Editing a nanobody against a Mucilaginibacter BLUF domain protein

The starting design is a nanobody (VHH) that rests its CDR loops and part of its framework against a helix and the following loop of a BLUF domain-containing protein from Mucilaginibacter. All structures here are computed models, so every effect on binding is a prediction, not a measurement.

Target sequence, possibly one domain of the protein: MEYLVYISTAKKLMGDDELLNLLQTARIKNFAHNVTGMLLYSEGTFIQALEGEKEDLYKIYNAIQLDSRHRNIVLMITGMVEERIFPKWSMAFASVNAGLLKNVEGFLNPANKNVASDNNHTAVIMLKTFAETNKLSLSFN

Starting nanobody: QLQLVESGGGLVQAGGSMRLSCAASRNITKYTMGWHRQAPGKQRELVAKIYNGETTYADSVKGRFTISRDNTKNTVYLQMNSLKVEDTAVYYCAALDIKYGEFYWGQGTQVTVSS

The predicted pose of the binder on its target:
């Protein structure tokens, strides 16, 4: 199967309700297409790794490119992967209400473990670097 | 289901102009509308998108292509000027409702730019 990583700029700073809506709709859509991955947001910047079969992956990516909530989408890397790195699509963002979000399915919080199957993969390194630089408290294993 | 049907493609000489149309089966006001294209052996790429009057273009087409929409006719247009051989592709109309995650394609229309 294939993977990609992209980075983009939110059109405006997004609040928790907008990010939660994005989380919920993306989980449903990605699950329906057998696309998995991880989306991170901090202060107007998105980074996402996506993985799936070529046709499904690029259908999801093409929909993402059309999304009016962001711009300046830069495809950083593409490649082949033998097995899924992020087998459950999930999302992380900083929130003053993180305690209320801990039970939201697909929201990553500090207690989540084993969020990636291969911590040496380039996609994991990119997302880990973003999370560390932006102080998102995530546990990559 | 939203159905999208492209028209207006064909053969054009380099430096020429062409206008693509995309007819939608129902009202398109709530959708972000756009055009993607796929050249032989390449991945499908965004060309232009429009939502609430705001437009975005791929760098390769800025200043040459213009996207527009007429919500009363449920139609989206792509005006293509100063066409290059590199613009040769199948062009697809697309629609996204970001609130519900609904995404739709058309069947595509071939644009061929000859030197």
């Amino acid at each position: 199967m294939e993977y990609l990583v992209y980075i983009s700029t939110a059109k405006k700073l997004m609040g928790d309700d907008e990010l939660l809506n994005l989380l919920q709709t993306a989980r449903i859509k990605n699950f329906a297409h057998n696309v998995t991955g991880m989306l991170l947001y901090s202060e107007g910047t998105f980074i996402q790794a996506l993985e799936g079969e070529k046709e499904d992956l690029y259908k999801i990516y093409n929909a993402i490119q059309l999304d009016s909530r962001h711009r300046n989408i830069v495809l950083m890397i593409t490649g082949m992967v033998e097995e899924r790195i992020f087998p459950k699509w999930s999302m992380a963002f900083a929130s003053v209400n993180a305690g209320l979000l801990k039970n939201v399915e697909g929201f990553l919080n500090p207690a989540n473990k084993n969020v990636a199957s291969d911590n040496n993969h380039t996609a994991v390194i990119m997302l880990k670097t973003f999370a560390e630089t932006n102080k998102l408290s995530l546990s990559f294993n | 289901q939203l159905q999208l049907v492209e028209s207006g493609g064909g053969l054009v000489q380099a430096g020429g102009s062409m206008r693509l149309s995309c007819a939608a089966s129902r009202n398109i006001t709530k959708y972000t509308m756009g055009w993607h294209r796929q050249a032989p052996g390449k991945q499908r790429e965004l060309v232009a998108k429009i939502y609430n009057g705001e437009t975005t273009y791929a760098d390769s087409v800025k200043g040459r292509f213009t996207i527009s929409r007429d919500n009363t006719k449920n139609t989206v247009y792509l005006q293509m000027n100063s066409l290059k051989v590199e613009d040769t592709a199948v062009y697809y109309c697309a629609a996204l409702d970001i609130k519900y995650g609904e995404f739709y394609w058309g069947q595509g229309t071939q644009v061929t730019v000859s030197s």

Residues are numbered sequentially along each chain, not by an antibody scheme. Target L66 lies at the center of the site, surrounded by binder T32, H36, K49, L96 and F103. Framework residues H36, Q43, L46 and W105 line the target helix from Y58 to L66. In CDR2, K49 hydrogen-bonds to the target backbone, Y51 rests against target S68, and E54 forms a salt bridge with target K11. Each candidate is made from, and compared with, the best design so far, called the incumbent.

1. T56D, in CDR2, ranks higher than the starting design. The threonine has no steady partner, whereas the aspartate forms a salt bridge with target K11. Matching that positive charge probably explains the gain, and the edit is carried forward.

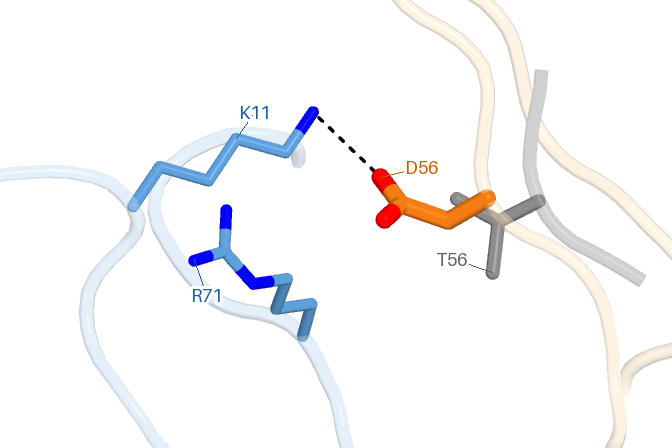
T56D beside target K11 and R71, with the old side chain in gray, the new one in orange and target residues in blue. Only one of the repeated predictions is pictured each time, with dashes for its possible hydrogen bonds; the text counts only contacts that most of the models share.

2. F103Y, in CDR3, scores about level with the incumbent. Either ring lies against target N62, A63 and L66, while binder W105 shifts from target N62 to K59. The added hydroxyl brings no evident benefit, so F103 stays.

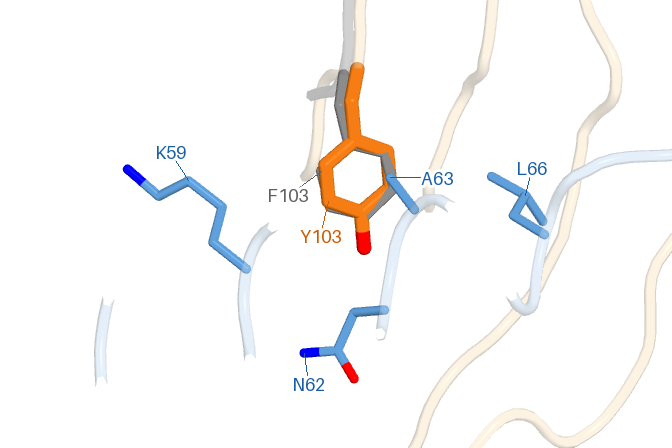
F103Y with target K59, N62, A63 and L66.

3. G101L, in CDR3, is expected to enhance affinity. Glycine only grazes target T25 and K29, but leucine settles against T25, A26 and K29. Its nonpolar side chain seems to extend the interface onto a second helix. This candidate becomes the incumbent.

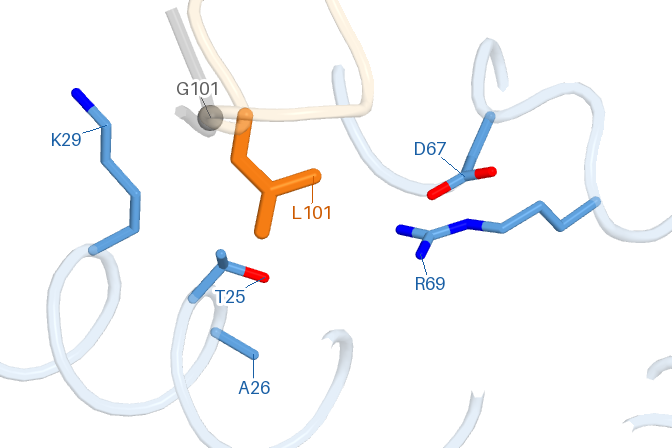
G101L with target T25, A26, K29, D67 and R69.

4. T32D in CDR1, E54D in CDR2, and I98L and E102D in CDR3 together score above the incumbent. D32 keeps a hydrogen bond to target S68 and adds one to its backbone, though it leaves L66 and sits near the like charge of D67. D54 pairs with target R71 as well as K11, and D102 turns a marginal contact with target K29 into a salt bridge. L98 meets target D67 and R69 as isoleucine does, and binder L96 gains contact with target A63. Better charge pairing is a plausible cause, but no edit can be credited alone. All four are kept.

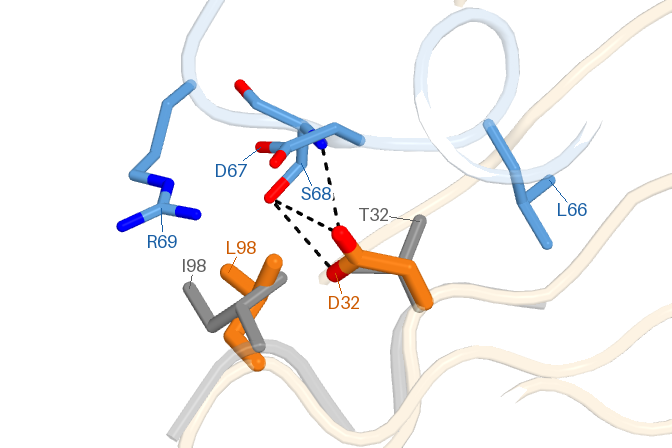
T32D and I98L with target L66, D67, S68 and R69.

5. D32I ranks far lower. Isoleucine touches target L66, D67 and S68, but the hydrogen bonds to S68 disappear. So do the incumbent's salt bridges from D54 and D56 to target R71, and the contact of L98 with target D67. The bulkier side chain may unsettle its neighbors, and D32 stays.

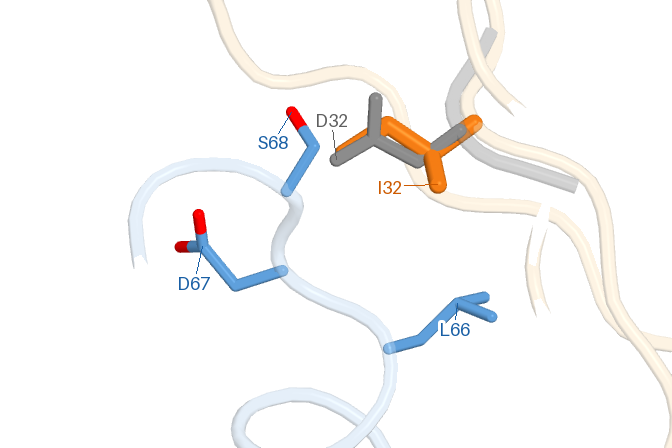
D32I with target L66, D67 and S68.

6. G34N, in CDR1, scores far below the incumbent and is dropped. The glycine just brushes target L66, and with asparagine the nanobody has no reliable modeled placement. There may be no room for this side chain, though there are no new contacts to confirm it.

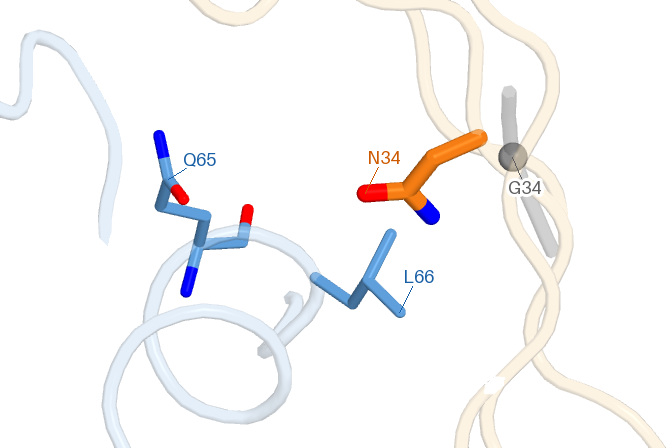
G34N with target Q65 and L66.

7. F103L leaves the ranking essentially unchanged. Leucine holds on to target N62 and A63 but gives up L66, suggesting that an aromatic ring is not essential here. The incumbent keeps F103.

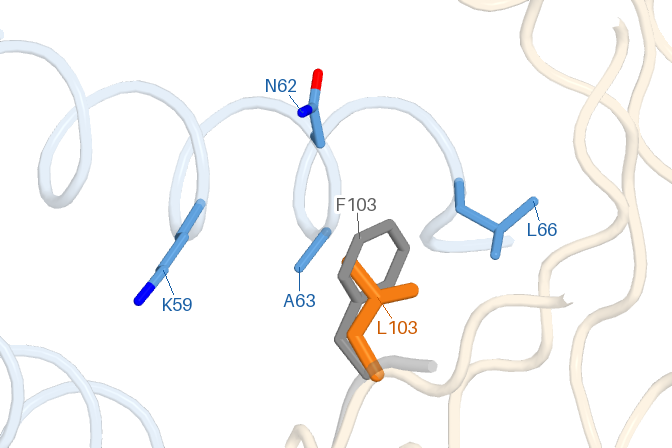
F103L with target K59, N62, A63 and L66.

8. K49G, in CDR2, is expected to reduce affinity. The lysine lies along target L66 and hydrogen-bonds to the backbone of Q65, D67 and H70, where the helix ends. Glycine retains only a faint touch on L66, and binder D56 loses its salt bridges to target K11 and R71. A new backbone hydrogen bond between binder R44 and target N62 does not compensate. An amino group suits the exposed carbonyls at a helix end, so K49 probably acts as an anchor, and it is retained.

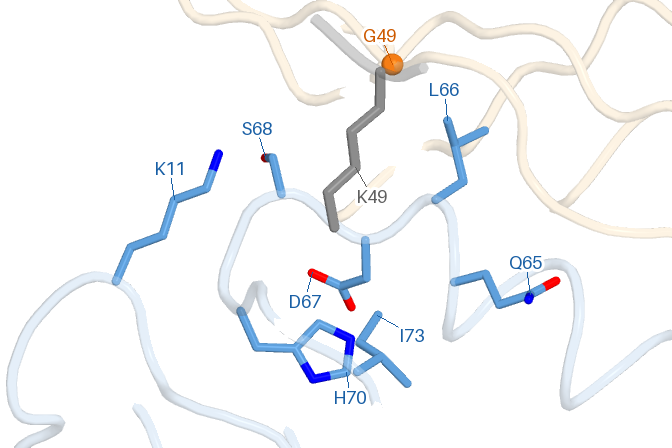
K49G with target residues including Q65, L66, D67 and H70.

9. Combining M33V in CDR1, Y51F in CDR2, and L96F and L101K in CDR3 gives a candidate that ranks far lower. Positions 33 and 51 keep their contacts. F96 still meets target L66 but loses A63 and D67, and binder L98 also leaves D67. K101 keeps target T25 but trades snug contact with A26 and K29 for a backbone hydrogen bond to K29. Looser CDR3 packing is a likely cause, though the edits are not separated here. None is kept.

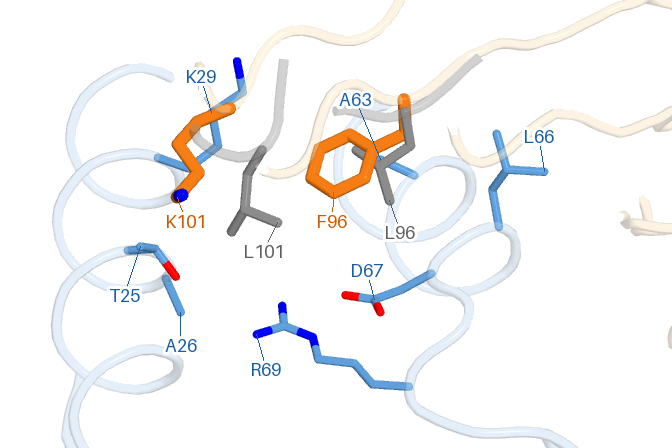
L101K and L96F with target residues including T25, A26, K29, A63, L66 and D67.

10. L96Q scores below the incumbent. Glutamine stays against target A63 and L66, leaves D67, and hydrogen-bonds to K29 and the A63 backbone. Meanwhile binder L101 loses target A26 and K29, and D102 loses its salt bridge to K29. The new hydrogen bonds appear to come at the expense of more useful contacts, so L96 stays.

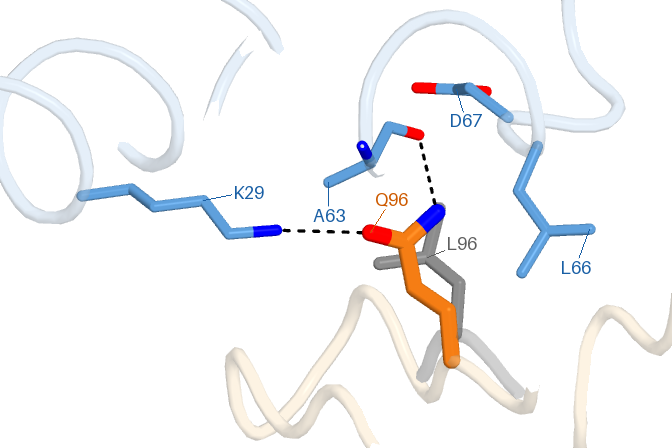
L96Q with target K29, A63, L66 and D67.

11. With D32S, predicted affinity is about the same. Serine hydrogen-bonds to target S68 and the L66 backbone, and removes the like charge near D67. Binder K49 gains contact with target D67 and S68, while L98 loses target R69. These changes seem to balance, and the incumbent stands.

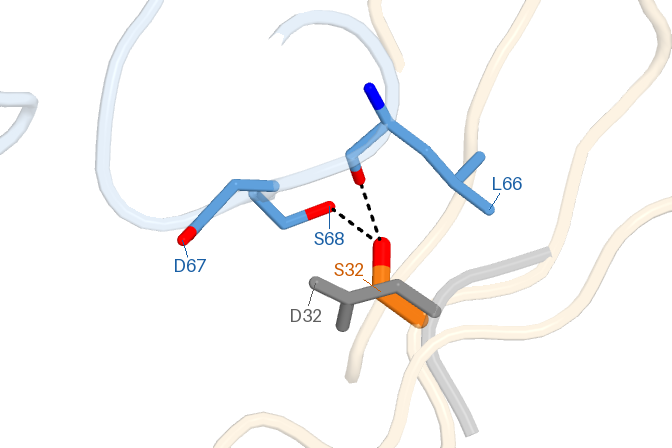
D32S with target L66, D67 and S68.

12. L96I ranks lower and is set aside. Isoleucine preserves contact with target A63 and L66 but no longer reaches D67. Since the two side chains are equal in size and both nonpolar, the position of the branch probably matters.

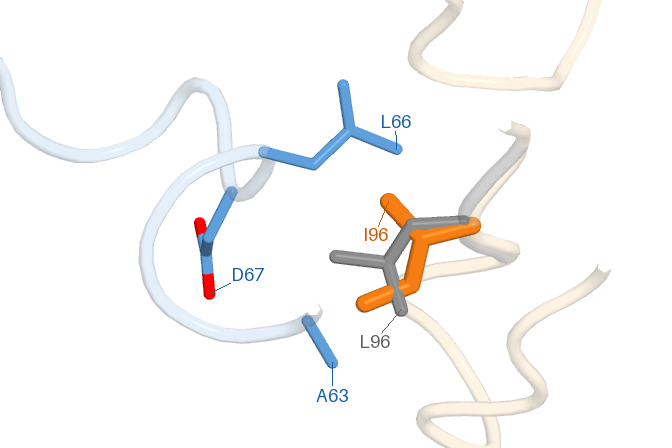
L96I with target A63, L66 and D67.

13. L96F, now on its own, is expected to reduce affinity. The ring meets target A63, L66 and D67 just as leucine does, but binder F103 leaves target N62 and L66 and picks up H33. Binder R44 and A94 gain contact with target N62 and L66, respectively. The larger residue may be crowding F103 aside, and leucine is kept.

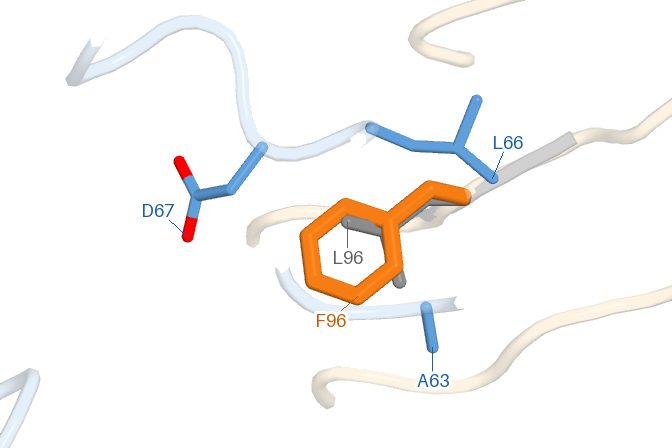
L96F with target A63, L66 and D67.

14. D32V scores on a par with the incumbent, which remains in place. Valine rests against target L66 and S68 without hydrogen bonds, while binder L96 loses target A63 and L98 loses target R69. The hydrogen bonds at position 32 therefore look dispensable, and the isoleucine result more likely reflects size than lost polarity.

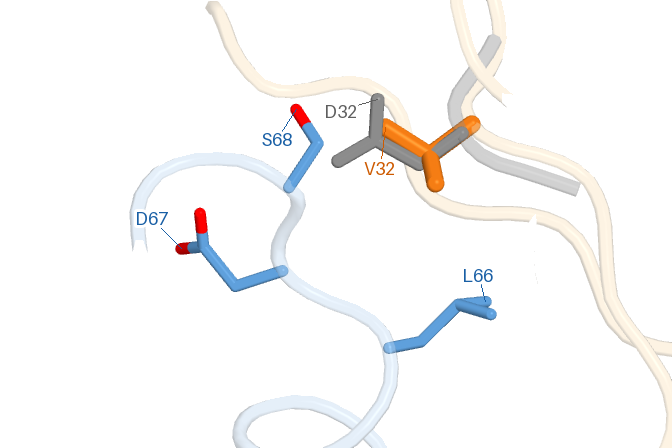
D32V with target L66, D67 and S68.

15. K99N, in CDR3, makes little difference to the ranking and is not adopted. Both side chains only skim target T25, which suggests that this position contributes little.

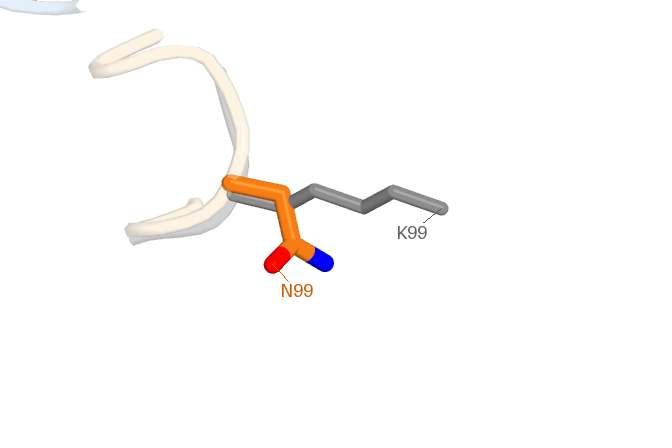
K99N, with no target residue near enough to be drawn.

16. D56W in CDR2, with A95W, L96W and K99S in CDR3, scores far below the incumbent. No dependable binding geometry emerges, so new contacts cannot explain the result. In the incumbent, D56 pairs with target K11 and R71, L96 fits against A63, L66 and D67, and A95 and K99 hardly reach the target. Lost charge pairing and added bulk are both plausible causes, and all four edits are discarded.

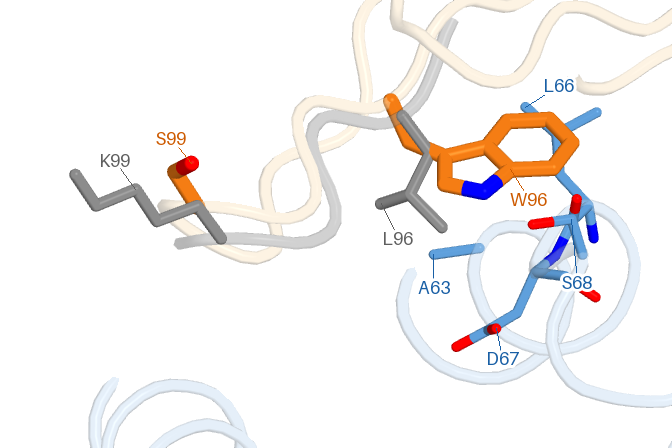
L96W and K99S, laid onto the incumbent's pose, with target A63, L66, D67 and S68.

17. G34S in CDR1, Y51R and D56Y in CDR2, and K99Q in CDR3 together rank far lower, and the incumbent stands. This candidate cannot be placed on the target with confidence either. It adds a side chain near target L66, replaces the ring against S68, removes an acid facing K11 and R71, and alters a marginal contact with T25. CDR2 becomes more positive beside a positive patch, which may contribute, but no single edit can be blamed.

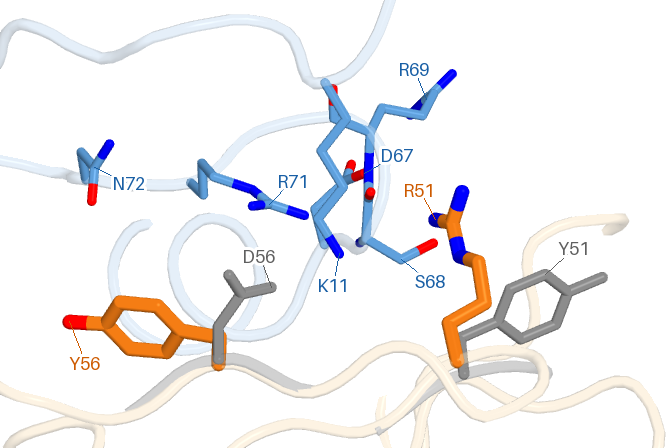
D56Y and Y51R, laid onto the incumbent's pose, with target K11, D67, S68, R69, R71 and N72.

The best design overall is candidate 4, which carries T32D, E54D, T56D, I98L, G101L and E102D. It ranks far higher than the start, and its interface is predicted with confidence.

Final nanobody: QLQLVESGGGLVQAGGSMRLSCAASRNITKYDMGWHRQAPGKQRELVAKIYNGDTDYADSVKGRFTISRDNTKNTVYLQMNSLKVEDTAVYYCAALDLKYLDFYWGQGTQVTVSS

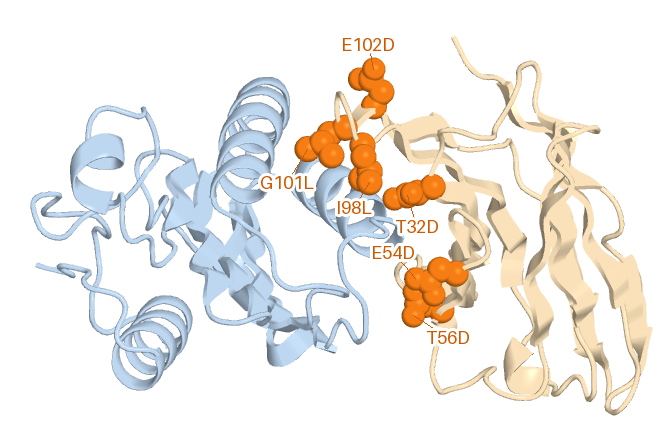
The final complex, with the target in pale blue, the binder in pale orange and side chains that differ from the start as orange spheres.

The predictions favor a closely fitted center around target A63 and L66. Binder position 96 does best with leucine, ahead of glutamine, isoleucine and phenylalanine, while position 103 accepts phenylalanine, tyrosine or leucine. Lysine is favored at 49, where it bonds to the target backbone, and glycine at 34. The framework contacts from H36, Q43, L46 and W105 persist, but no edit tests them.

Around that center, the predictions favor acids at binder 54 and 56 facing target K11 and R71, an acid at 102 facing target K29, and leucine at 101 against target T25, A26 and K29. Of these, only D56 and L101 are supported by single edits. Position 32 tolerates a small side chain, whether aspartate, serine or valine. The changes to avoid are isoleucine at 32, asparagine at 34, removal of the K49 side chain, and a polar, differently branched or bulkier residue in place of L96.